# Reading an Interface Edit by Edit: A Minibinder Against a Perlucin-like Protein

The target is perlucin-like isoform X1 from the oyster *Saccostrea echinata*. Perlucin itself is a shell-nacre protein related to the C-type lectins. The binder is a minibinder of 65 residues. Nobody has measured any of this binding: the structures and the outcomes alike were computed.

Target sequence: MFSHTAASWAESESICNAFHSKLAEPMTNAESTFLNSHSQNIAAGQYWIGISDIIEEDRWIYSSNLQPIQVNSFDASQPNNHVISNCVALWQPFHGLWADEPCEKHYNFICERQEPDGDVIE

Starting design: RIYLFPYTVENEPPKPPSVEKVSSSEFVVSVGRVPVTLLDFEGNEKAVERIAKEVLETVKRLLAQ

This is the structural model for those sequences.
Amino acid sequence: MFSHTAASWAESESICNAFHSKLAEPMTNAESTFLNSHSQNIAAGQYWIGISDIIEEDRWIYSSNLQPIQVNSFDASQPNNHVISNCVALWQPFHGLWADEPCEKHYNFICERQEPDGDVIE
Amino acid sequence: RIYLFPYTVENEPPKPPSVEKVSSSEFVVSVGRVPVTLLDFEGNEKAVERIAKEVLETVKRLLAQ
Repeated sequence: MFSHTAASWAESESICNAFHSKLAEPMTNAESTFLNSHSQNIAAGQYWIGISDIIEEDRWIYSSNLQPIQVNSFDASQPNNHVISNCVALWQPFHGLWADEPCEKHYNFICERQEPDGDVIE
Repeated sequence: RIYLFPYTVENEPPKPPSVEKVSSSEFVVSVGRVPVTLLDFEGNEKAVERIAKEVLETVKRLLAQ
């Protein structure tokens, strides 16, 4: 089972959910930069995040709250969304900036979860 | 906020389930050939350590299925 990490966007969401997490949803430039640099430094490649326009074409939203993105880290050449690229990946050739990609492609992914509620220290 | 970065290591022997502290803000949960790096955006070592242990237990439970 744990021989490869590459998964479709939907599979990635399900895997994150099994770890009480969601696909990463960067909401500030600092968060987006953190994800870009660390992902490529850990293992260079493409990484799914929790942003898509599956529900409504050209309306990029976060999966968890269905709200419009609050940060736009698309490379200048992206999105190139002609109905076939509805999911967002951190893209290695763009040094982790976003590209829109077909959701069925198999890429790495990043999960996100909250620290323990209010009491992080025991 | 804690981020989980699973990745594949091709040319290494598979590892038994374990947790390793890499730094004050980075832990790695190793299972087979898919290590999971955990990073806390705010640098909260105790929080990331706690979540790393939870991830390890979740992996053990999934492998037992």

The target's site combined helix, strand and loop. Two helical stretches supplied Phe19, Ala30, Glu31, Phe34, Leu35, His38 and Ile42, while a strand ran from Asn108 to Arg113. The middle was largely greasy, and charged residues (Glu31, Glu112, Arg113, Glu115) lay around it.

The binder's first strand, residues 2 to 8, lay along the target's strand, with backbone hydrogen bonds from Ile2 to Arg113 and from Leu4 to Cys111. Its C-terminal helix covered the target's Phe19, Arg113 and Pro116. Each design below changed two binder residues of the best design so far. Try to predict each result before reading on.

## Tyr3 to Ser with Arg33 to Met

Tyr3, on the binder's first strand, sat among the target's Ala24, Phe34, Leu35, Ile110 and Glu112. Arg33, in a loop, only grazed the target's Phe2. The way I see it, this pair of substitutions was a large predicted loss for binding, and the starting design stayed the best so far. Ser3 kept only slight contact with the pocket, and Met33 gained little. The likely reason is size: serine is too small and too polar to replace an aromatic ring among greasy neighbors.

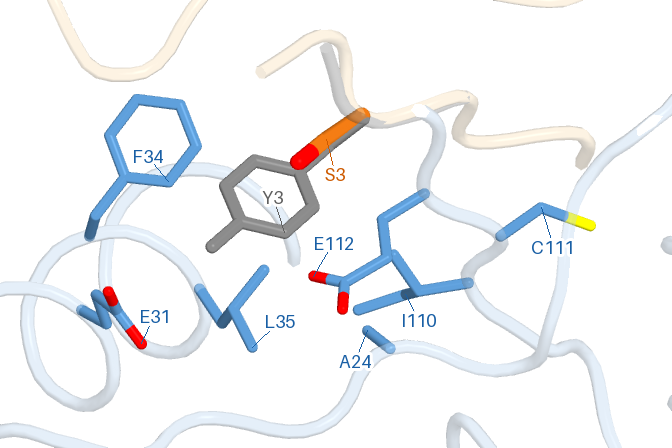
Tyr3 to Ser, with the old side chain in gray, the new one in orange and the target's residues, including Phe34, Leu35 and Ile110, in blue. These views use one predicted model apiece and draw its polar contacts as dashes; a bond that most other predictions lack is treated as absent in the text.

## Phe5 to Trp with Arg50 to Lys

Phe5, also on the first strand, touched the target's His38, Ser39, Ile42 and Ile110. Arg50, on the binder's helix, rested on the target's Pro116. With both substitutions in place, the binder appeared to underperform the best design so far, by prediction, and was set aside. Yet Trp5 reached two more target residues, Leu35 and Tyr47, and Lys50 kept Pro116 while adding a salt bridge with Asp117. The contacts do not explain the loss; the bulk of tryptophan may have fitted poorly.

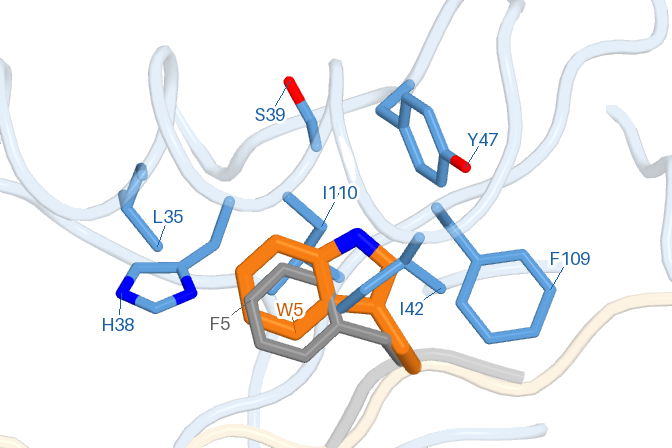
Phe5 to Trp beside the target's His38, Ser39, Ile42 and Ile110.

## Tyr7 to His with Val55 to Thr

Tyr7, near the end of the first strand, touched the target's Ile42 and Ala43. Val55, on the helix, lay against the target's Phe19. Incorporating both substitutions was predicted to leave affinity about unaltered, so the best design so far did not change. His7 kept Ile42 but not Ala43, and Thr55 still met Phe19. Threonine is close to valine in size, which probably helped it hold that contact.

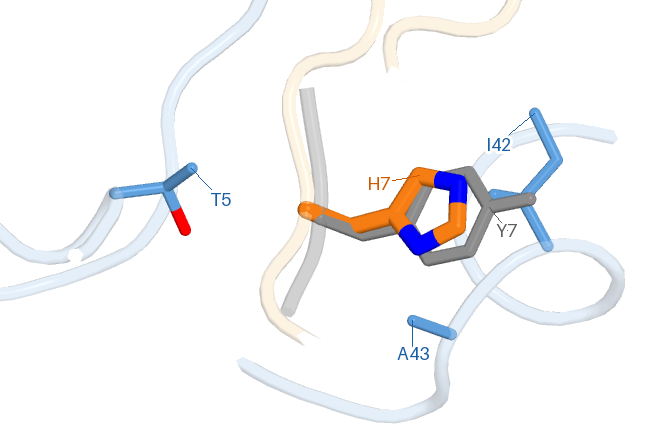
Tyr7 to His near the target's Thr5, Ile42 and Ala43.

## Lys46 to Glu with Glu54 to Lys

Both residues belonged to the helix. Lys46 made only marginal contact with the target's Val120, whereas Glu54 formed a salt bridge with the target's Arg113. Applied to this binder, the two substitutions were predicted to be roughly neutral for binding the target, and they were not carried forward. Glu46 had no lasting contact. Lys54 gave up Arg113 but paired with the target's Glu122 instead, so one salt bridge had probably stood in for another.

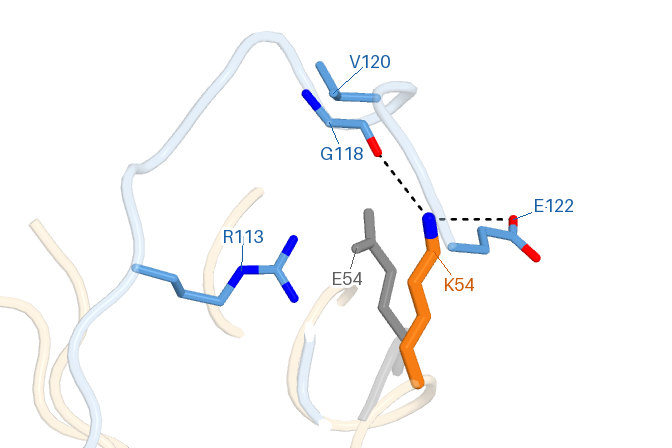
Glu54 to Lys near the target's Arg113 and Glu122.

## Pro6 to Ala with Phe41 to Tyr

Pro6, on the first strand, lay against the target's Phe109. Phe41, in a loop, touched the target's Ala30, Glu31 and Phe34. The way I see it, this pair was a gain for binding, as predicted, and it became the best design so far. Ala6 formed a paired backbone hydrogen bond with Phe109, and Tyr41 kept Glu31 and Phe34. Unlike alanine, proline has no backbone N–H to offer, which may have mattered, but the two substitutions were not separated here.

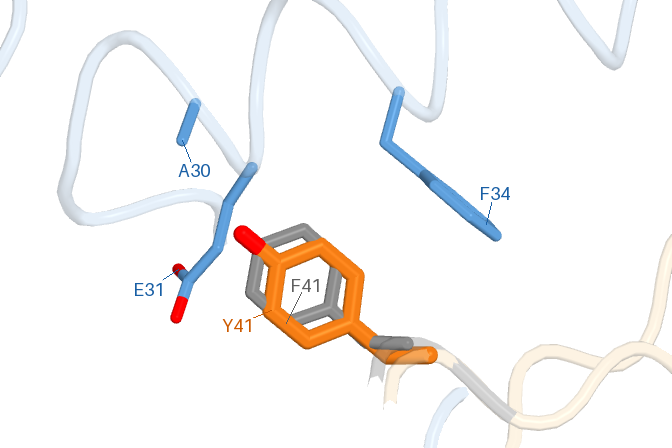
Phe41 to Tyr near the target's Ala30, Glu31 and Phe34.

## Pro35 to Lys with Asp40 to Ser

From here the binder carried Ala6 and Tyr41. Pro35, on the fourth strand, scarcely met the target's Thr5. Asp40, on the same strand, sat against the target's Glu115, two negative charges side by side. With both substitutions in place, the binder appeared to outperform the best design so far, by prediction, and it took that place. Lys35 still had only marginal contact, while Ser40 formed a hydrogen bond with Glu115. Relief of the charge repulsion is a plausible reason, though Lys35 could have contributed.

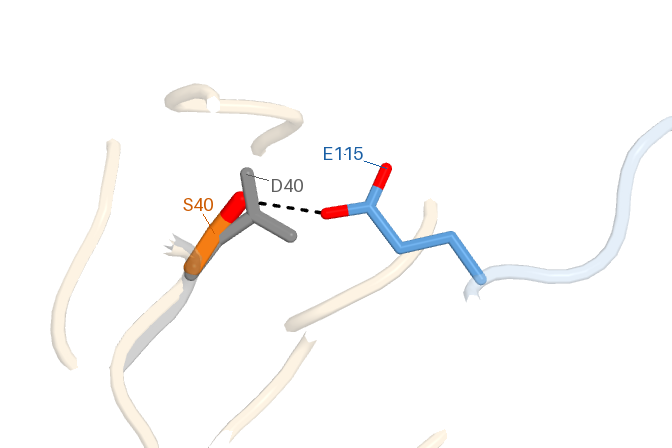
Asp40 to Ser beside the target's Glu115.

## Arg1 to Lys with Tyr7 to Lys

The best design so far now also held Lys35 and Ser40. Its Arg1 formed salt bridges with the target's Glu31 and Glu112, plus a backbone hydrogen bond to Glu115. Its Tyr7 touched the target's Ile42, Ala43 and Asn108, with a backbone hydrogen bond to Thr5. Incorporating both lysines was predicted not to alter affinity noticeably, and the previous best was kept. Lys1 retained both salt bridges, as its matching charge would suggest, and Lys7 kept Ala43 and Asn108. Both backbone hydrogen bonds were lost without a clear predicted cost.

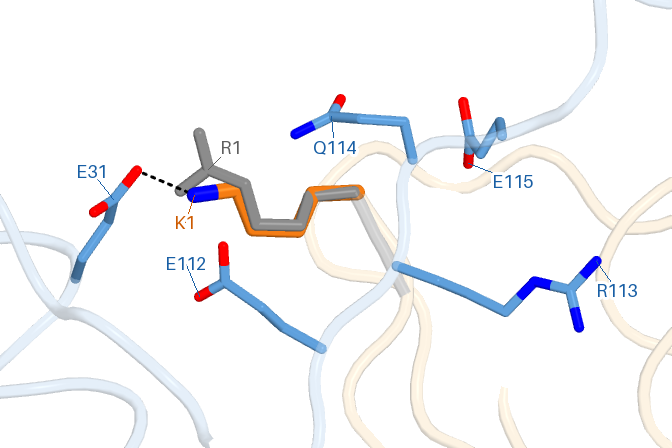
Arg1 to Lys near the target's Glu31, Glu112 and Glu115.

## Lys35 to Tyr with Val36 to Lys

These neighbors on the fourth strand lay at the rim: Lys35 just reached the target's Thr5, and Val36 just reached its Phe19. Applied to this binder, the two substitutions were predicted to be about neutral for binding the target, and neither was kept. Tyr35 had no lasting contact, while Lys36 lay more firmly against Phe19. With so little contact at stake, a small effect is unsurprising.

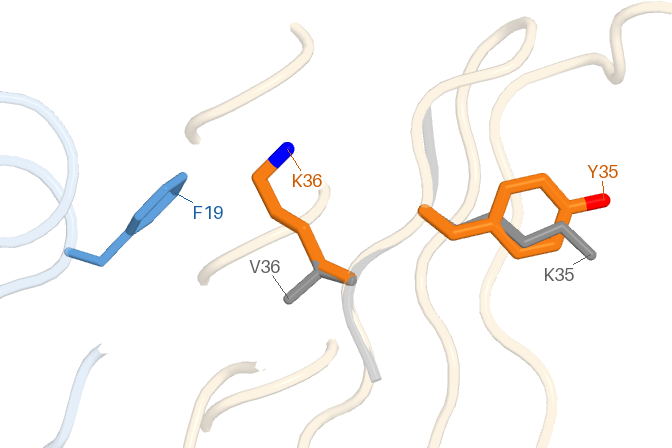
Lys35 to Tyr and Val36 to Lys near the target's Phe19.

## Ile2 to Phe with Arg61 to His

Ile2, on the first strand, shared a backbone hydrogen bond with the target's Arg113 and touched Glu115. Arg61, on the helix, had no lasting target contact. The way I see it, this pair was close to a non-event for binding, as predicted, and the best design so far stood. Phe2 made the same contacts as Ile2, and His61 made none. Ser40 lost its hydrogen bond to the target's Glu115, again without a clear predicted penalty.

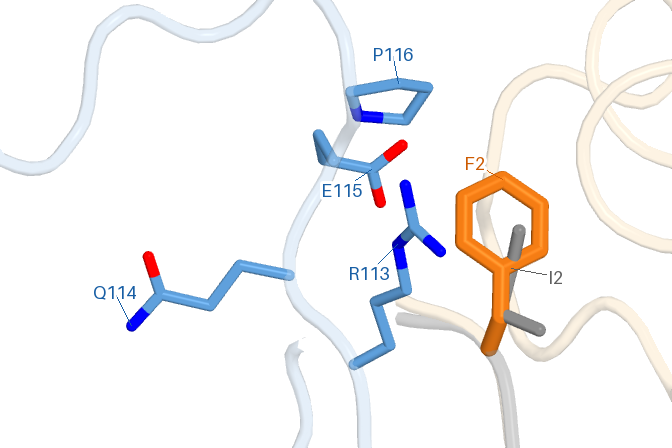
Ile2 to Phe near the target's Arg113 and Glu115.

## Leu39 to Val with Arg61 to Asn

Leu39, on the fourth strand, touched the target's Phe34 and His38. Arg61 again faced away from any lasting contact. With both substitutions in place, the binder appeared roughly to match the best design so far, by prediction, and was not carried forward. Val39 kept Phe34 but gave up His38, and Asn61 stayed out of contact. Valine is shorter than leucine but still greasy, which probably sufficed beside Phe34.

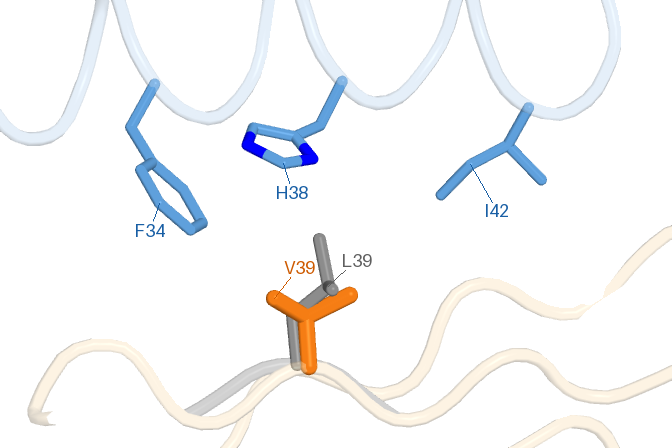
Leu39 to Val near the target's Phe34 and His38.

## Tyr3 to Val with Val55 to Tyr

Tyr3 still filled the pocket formed by the target's Ala24, Phe34, Leu35, Ile110 and Glu112, and Val55 still lay on Phe19. Incorporating both substitutions was predicted to reduce affinity, so the design was dropped. Val3 left that pocket and met the target's Arg113 and Glu115 instead. Tyr55 kept Phe19 and added hydrogen bonds, including ones to Ser21 and Arg113. Those additions evidently did not rescue the design; the missing aromatic ring at position 3 is the likelier cause.

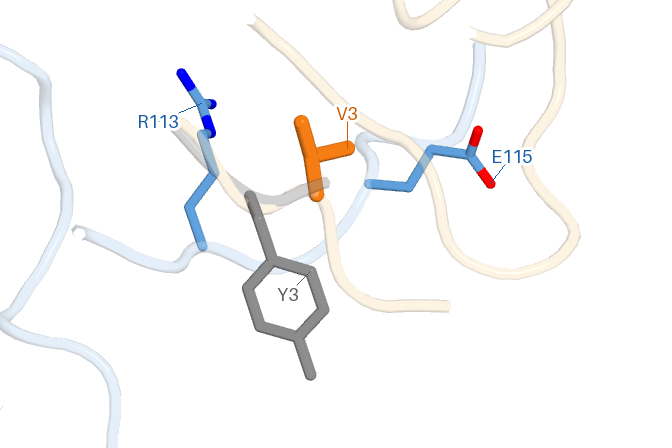
Tyr3 to Val near the target's Arg113 and Glu115, with the old binder laid onto the new pose.

## Ala47 to Ser with Val59 to Phe

Both residues sat on the helix. Ala47 lightly met the target's Pro116, and Val59 lay against its Phe19. Applied to this binder, the two substitutions were predicted to be about neutral for binding the target, and the best design so far was unchanged. Ser47 touched Glu115 only lightly, and Phe59 held Phe19. This edge of the interface seemed to accept a larger greasy residue without clear profit.

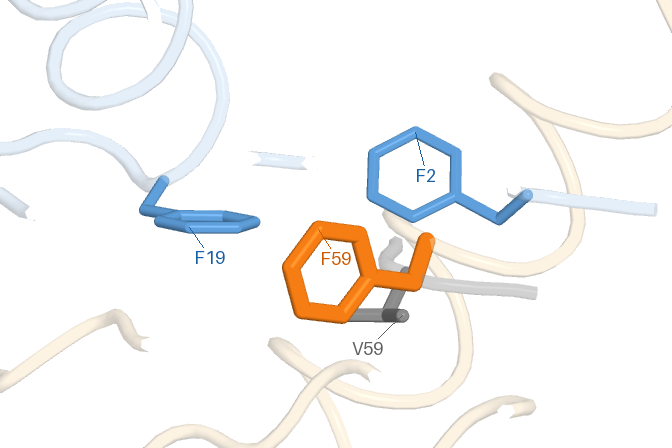
Val59 to Phe near the target's Phe2 and Phe19.

## Thr37 to Val with Tyr41 to Phe

Thr37, on the fourth strand, touched the target's Ile42, and Tyr41, in the loop, touched its Phe34. The second substitution restored the starting residue. The way I see it, the pair was roughly a non-event for binding, as predicted, and Thr37 and Tyr41 stayed. Val37 kept Ile42, and Phe41 kept Phe34. Both rings offer an aromatic face, so the hydroxyl of Tyr41 was probably not essential.

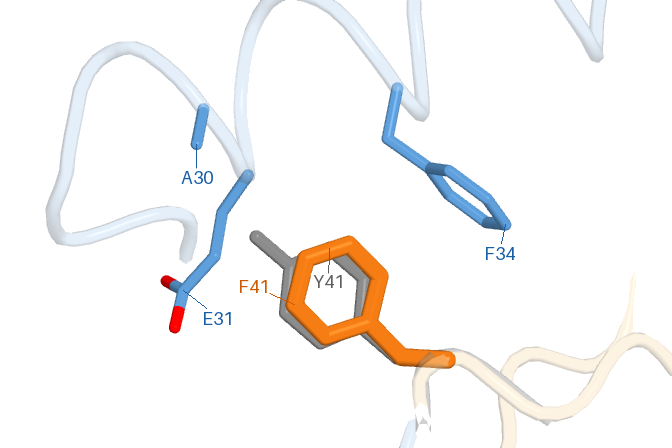
Tyr41 to Phe near the target's Ala30, Glu31 and Phe34.

## Leu4 to Trp with Glu54 to Trp

Leu4, on the first strand, touched the target's Phe19 and Arg113 and shared a backbone hydrogen bond with Cys111. Glu54, on the helix, formed a salt bridge with Arg113. With both tryptophans in place, the binder appeared to underperform the best design so far, by prediction, and was rejected. The whole binder settled differently: Trp4 met the target's Glu31, Phe34, Leu35, Ile110 and Glu112, and Trp54 met Phe19 and His20. The added bulk probably disturbed the original fit, but which tryptophan did so cannot be told.

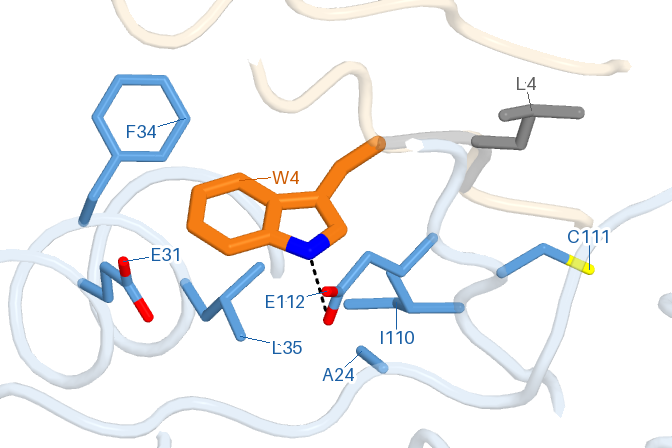
Leu4 to Trp near the target's Phe34, Leu35, Ile110 and Glu112.

## Ala6 to Pro with Glu42 to Asp

Ala6 touched the target's Thr5 and Phe109 and shared a backbone hydrogen bond with Phe109. Glu42, in a loop, lay near Glu115, which has the same charge. Incorporating both substitutions was predicted to leave affinity about the same, and Ala6 and Glu42 were retained. Pro6 kept both neighbors but lost the hydrogen bond, and Asp42 remained near Glu115. That one backbone bond was therefore probably not decisive.

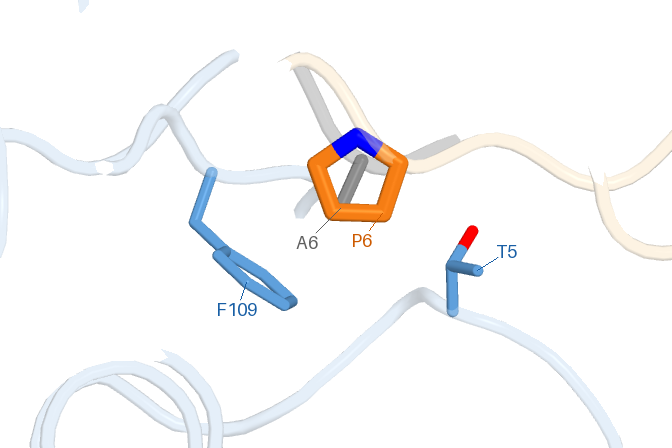
Ala6 to Pro near the target's Thr5 and Phe109.

## Glu10 to Val with Ile51 to Val

Glu10, in a loop, had no lasting contact with the target. Ile51, on the helix, touched the target's Arg113. Applied to this binder, the two substitutions were predicted to be beneficial for binding the target, and the design became the best so far. Val10 still had no lasting contact, while Val51 touched both Arg113 and Pro116. That extra contact is modest, so the contacts only partly account for the gain, and neither substitution can claim it alone.

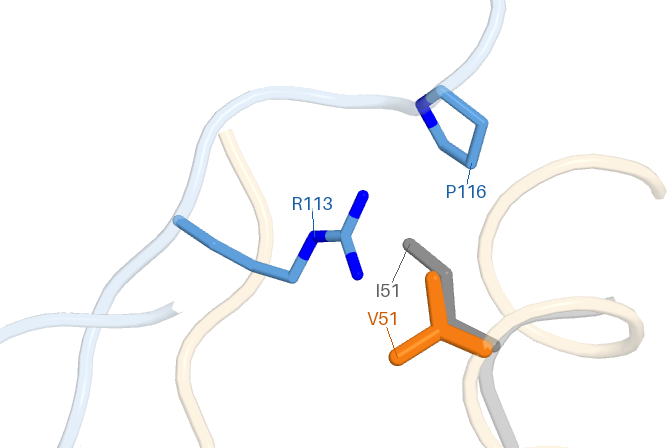
Ile51 to Val near the target's Arg113 and Pro116.

## Phe5 to Arg with Leu62 to Gln

The best design so far now also carried Val10 and Val51. Its Phe5 lay among the target's Leu35, His38, Ser39, Ile42, Tyr47 and Ile110. Its Leu62, on the helix, just brushed Ile15. The way I see it, this pair was a large predicted loss for binding, and it was discarded. Arg5 kept only Ile42 and Tyr47, though Gln62 gained Met1 and Phe2. A positive charge is a poor match for a largely greasy pocket, which likely explains much of the drop.

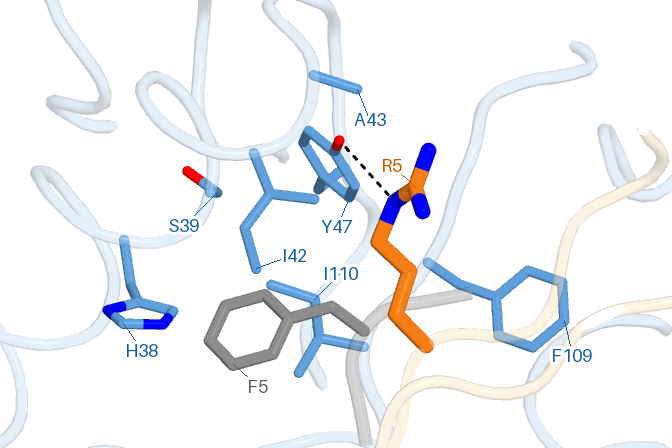
Phe5 to Arg near the target's His38, Ile42, Tyr47 and Ile110.

## Arg1 to Met with Ala6 to Leu

Arg1 held its salt bridges with the target's Glu31 and Glu112, and Ala6 paired through its backbone with Phe109. With both substitutions in place, the binder appeared roughly to match the best design so far, by prediction, and was not carried forward. Met1 lost both salt bridges but touched Glu112 and Arg113. Leu6 kept its backbone bond and added Phe19. The new greasy contact may have offset the lost charge pairs.

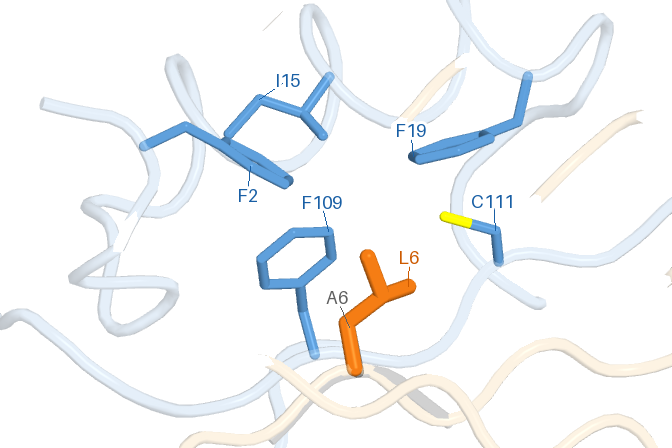
Ala6 to Leu near the target's Phe19 and Phe109.

## Tyr3 to Glu with Ala47 to Val

Tyr3 occupied the same pocket as before, against the target's Ala24, Phe34, Leu35, Ile110 and Glu112. Ala47 touched Glu115 and Pro116. Incorporating both substitutions was predicted to reduce affinity greatly, so the best design so far stood. The binder shifted on the target: Glu3 ended near Glu115, while Val47 lost its contacts. A negative charge suits neither a greasy pocket nor a glutamate neighbor, the probable reason here.

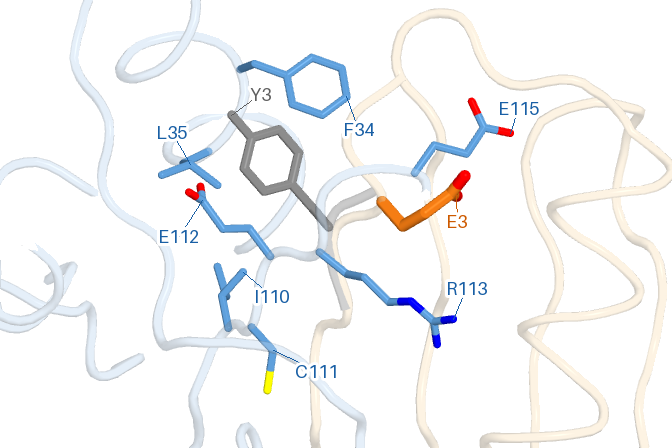
Tyr3 to Glu near the target's Phe34, Ile110, Glu112 and Glu115.

## The best design overall

The best design overall was the one that introduced Val10 and Val51. Relative to the start, it also carried Ala6, Lys35, Ser40 and Tyr41, and it was predicted to bind far better.

Best design: RIYLFAYTVVNEPPKPPSVEKVSSSEFVVSVGRVKVTLLSYEGNEKAVERVAKEVLETVKRLLAQ

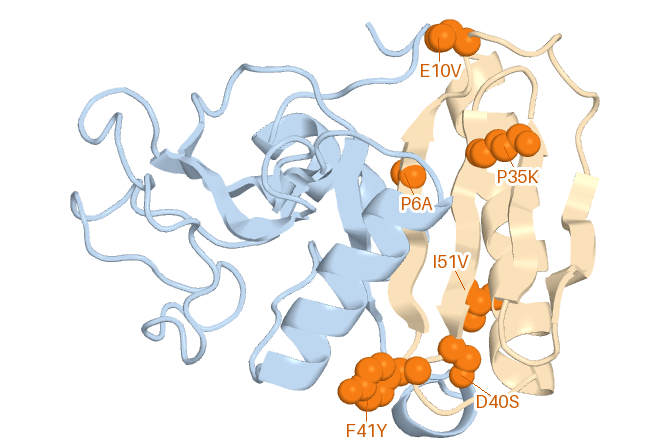
The whole final complex, with the target in pale blue, the binder in pale orange and the side chains that differ from the start as orange spheres.

## What this target wants from a binder

The predictions favor protecting two aromatic residues on the binder's first strand. Position 3 wants tyrosine in the pocket around the target's Phe34, Leu35 and Ile110: serine, valine and glutamate all came with losses. Position 5 wants phenylalanine near His38, Ile42 and Ile110, since designs with tryptophan or arginine there fared worse. Each had a partner substitution, but the repetition strengthens the case. Leucine is the safer choice at position 4, though its one test was shared with Trp54.

Elsewhere the predictions favor keeping character more than identity. Position 41 accepted either phenylalanine or tyrosine against Phe34, position 39 accepted leucine or valine, and positions 55 and 59 held Phe19 with modest greasy side chains, with threonine also tolerated at 55. Position 6 tolerated alanine, proline and leucine. At position 1 a positive charge matches Glu31 and Glu112, yet methionine was also tolerated alongside Leu6.

What to avoid is clearest in the middle: charge or lost bulk at position 3, and charge or excess bulk at position 5. Near Glu115, the predictions lean toward an uncharged residue at position 40, although the gain with Ser40 was shared with Lys35. The gain with Val10 and Val51 likewise remains a joint result.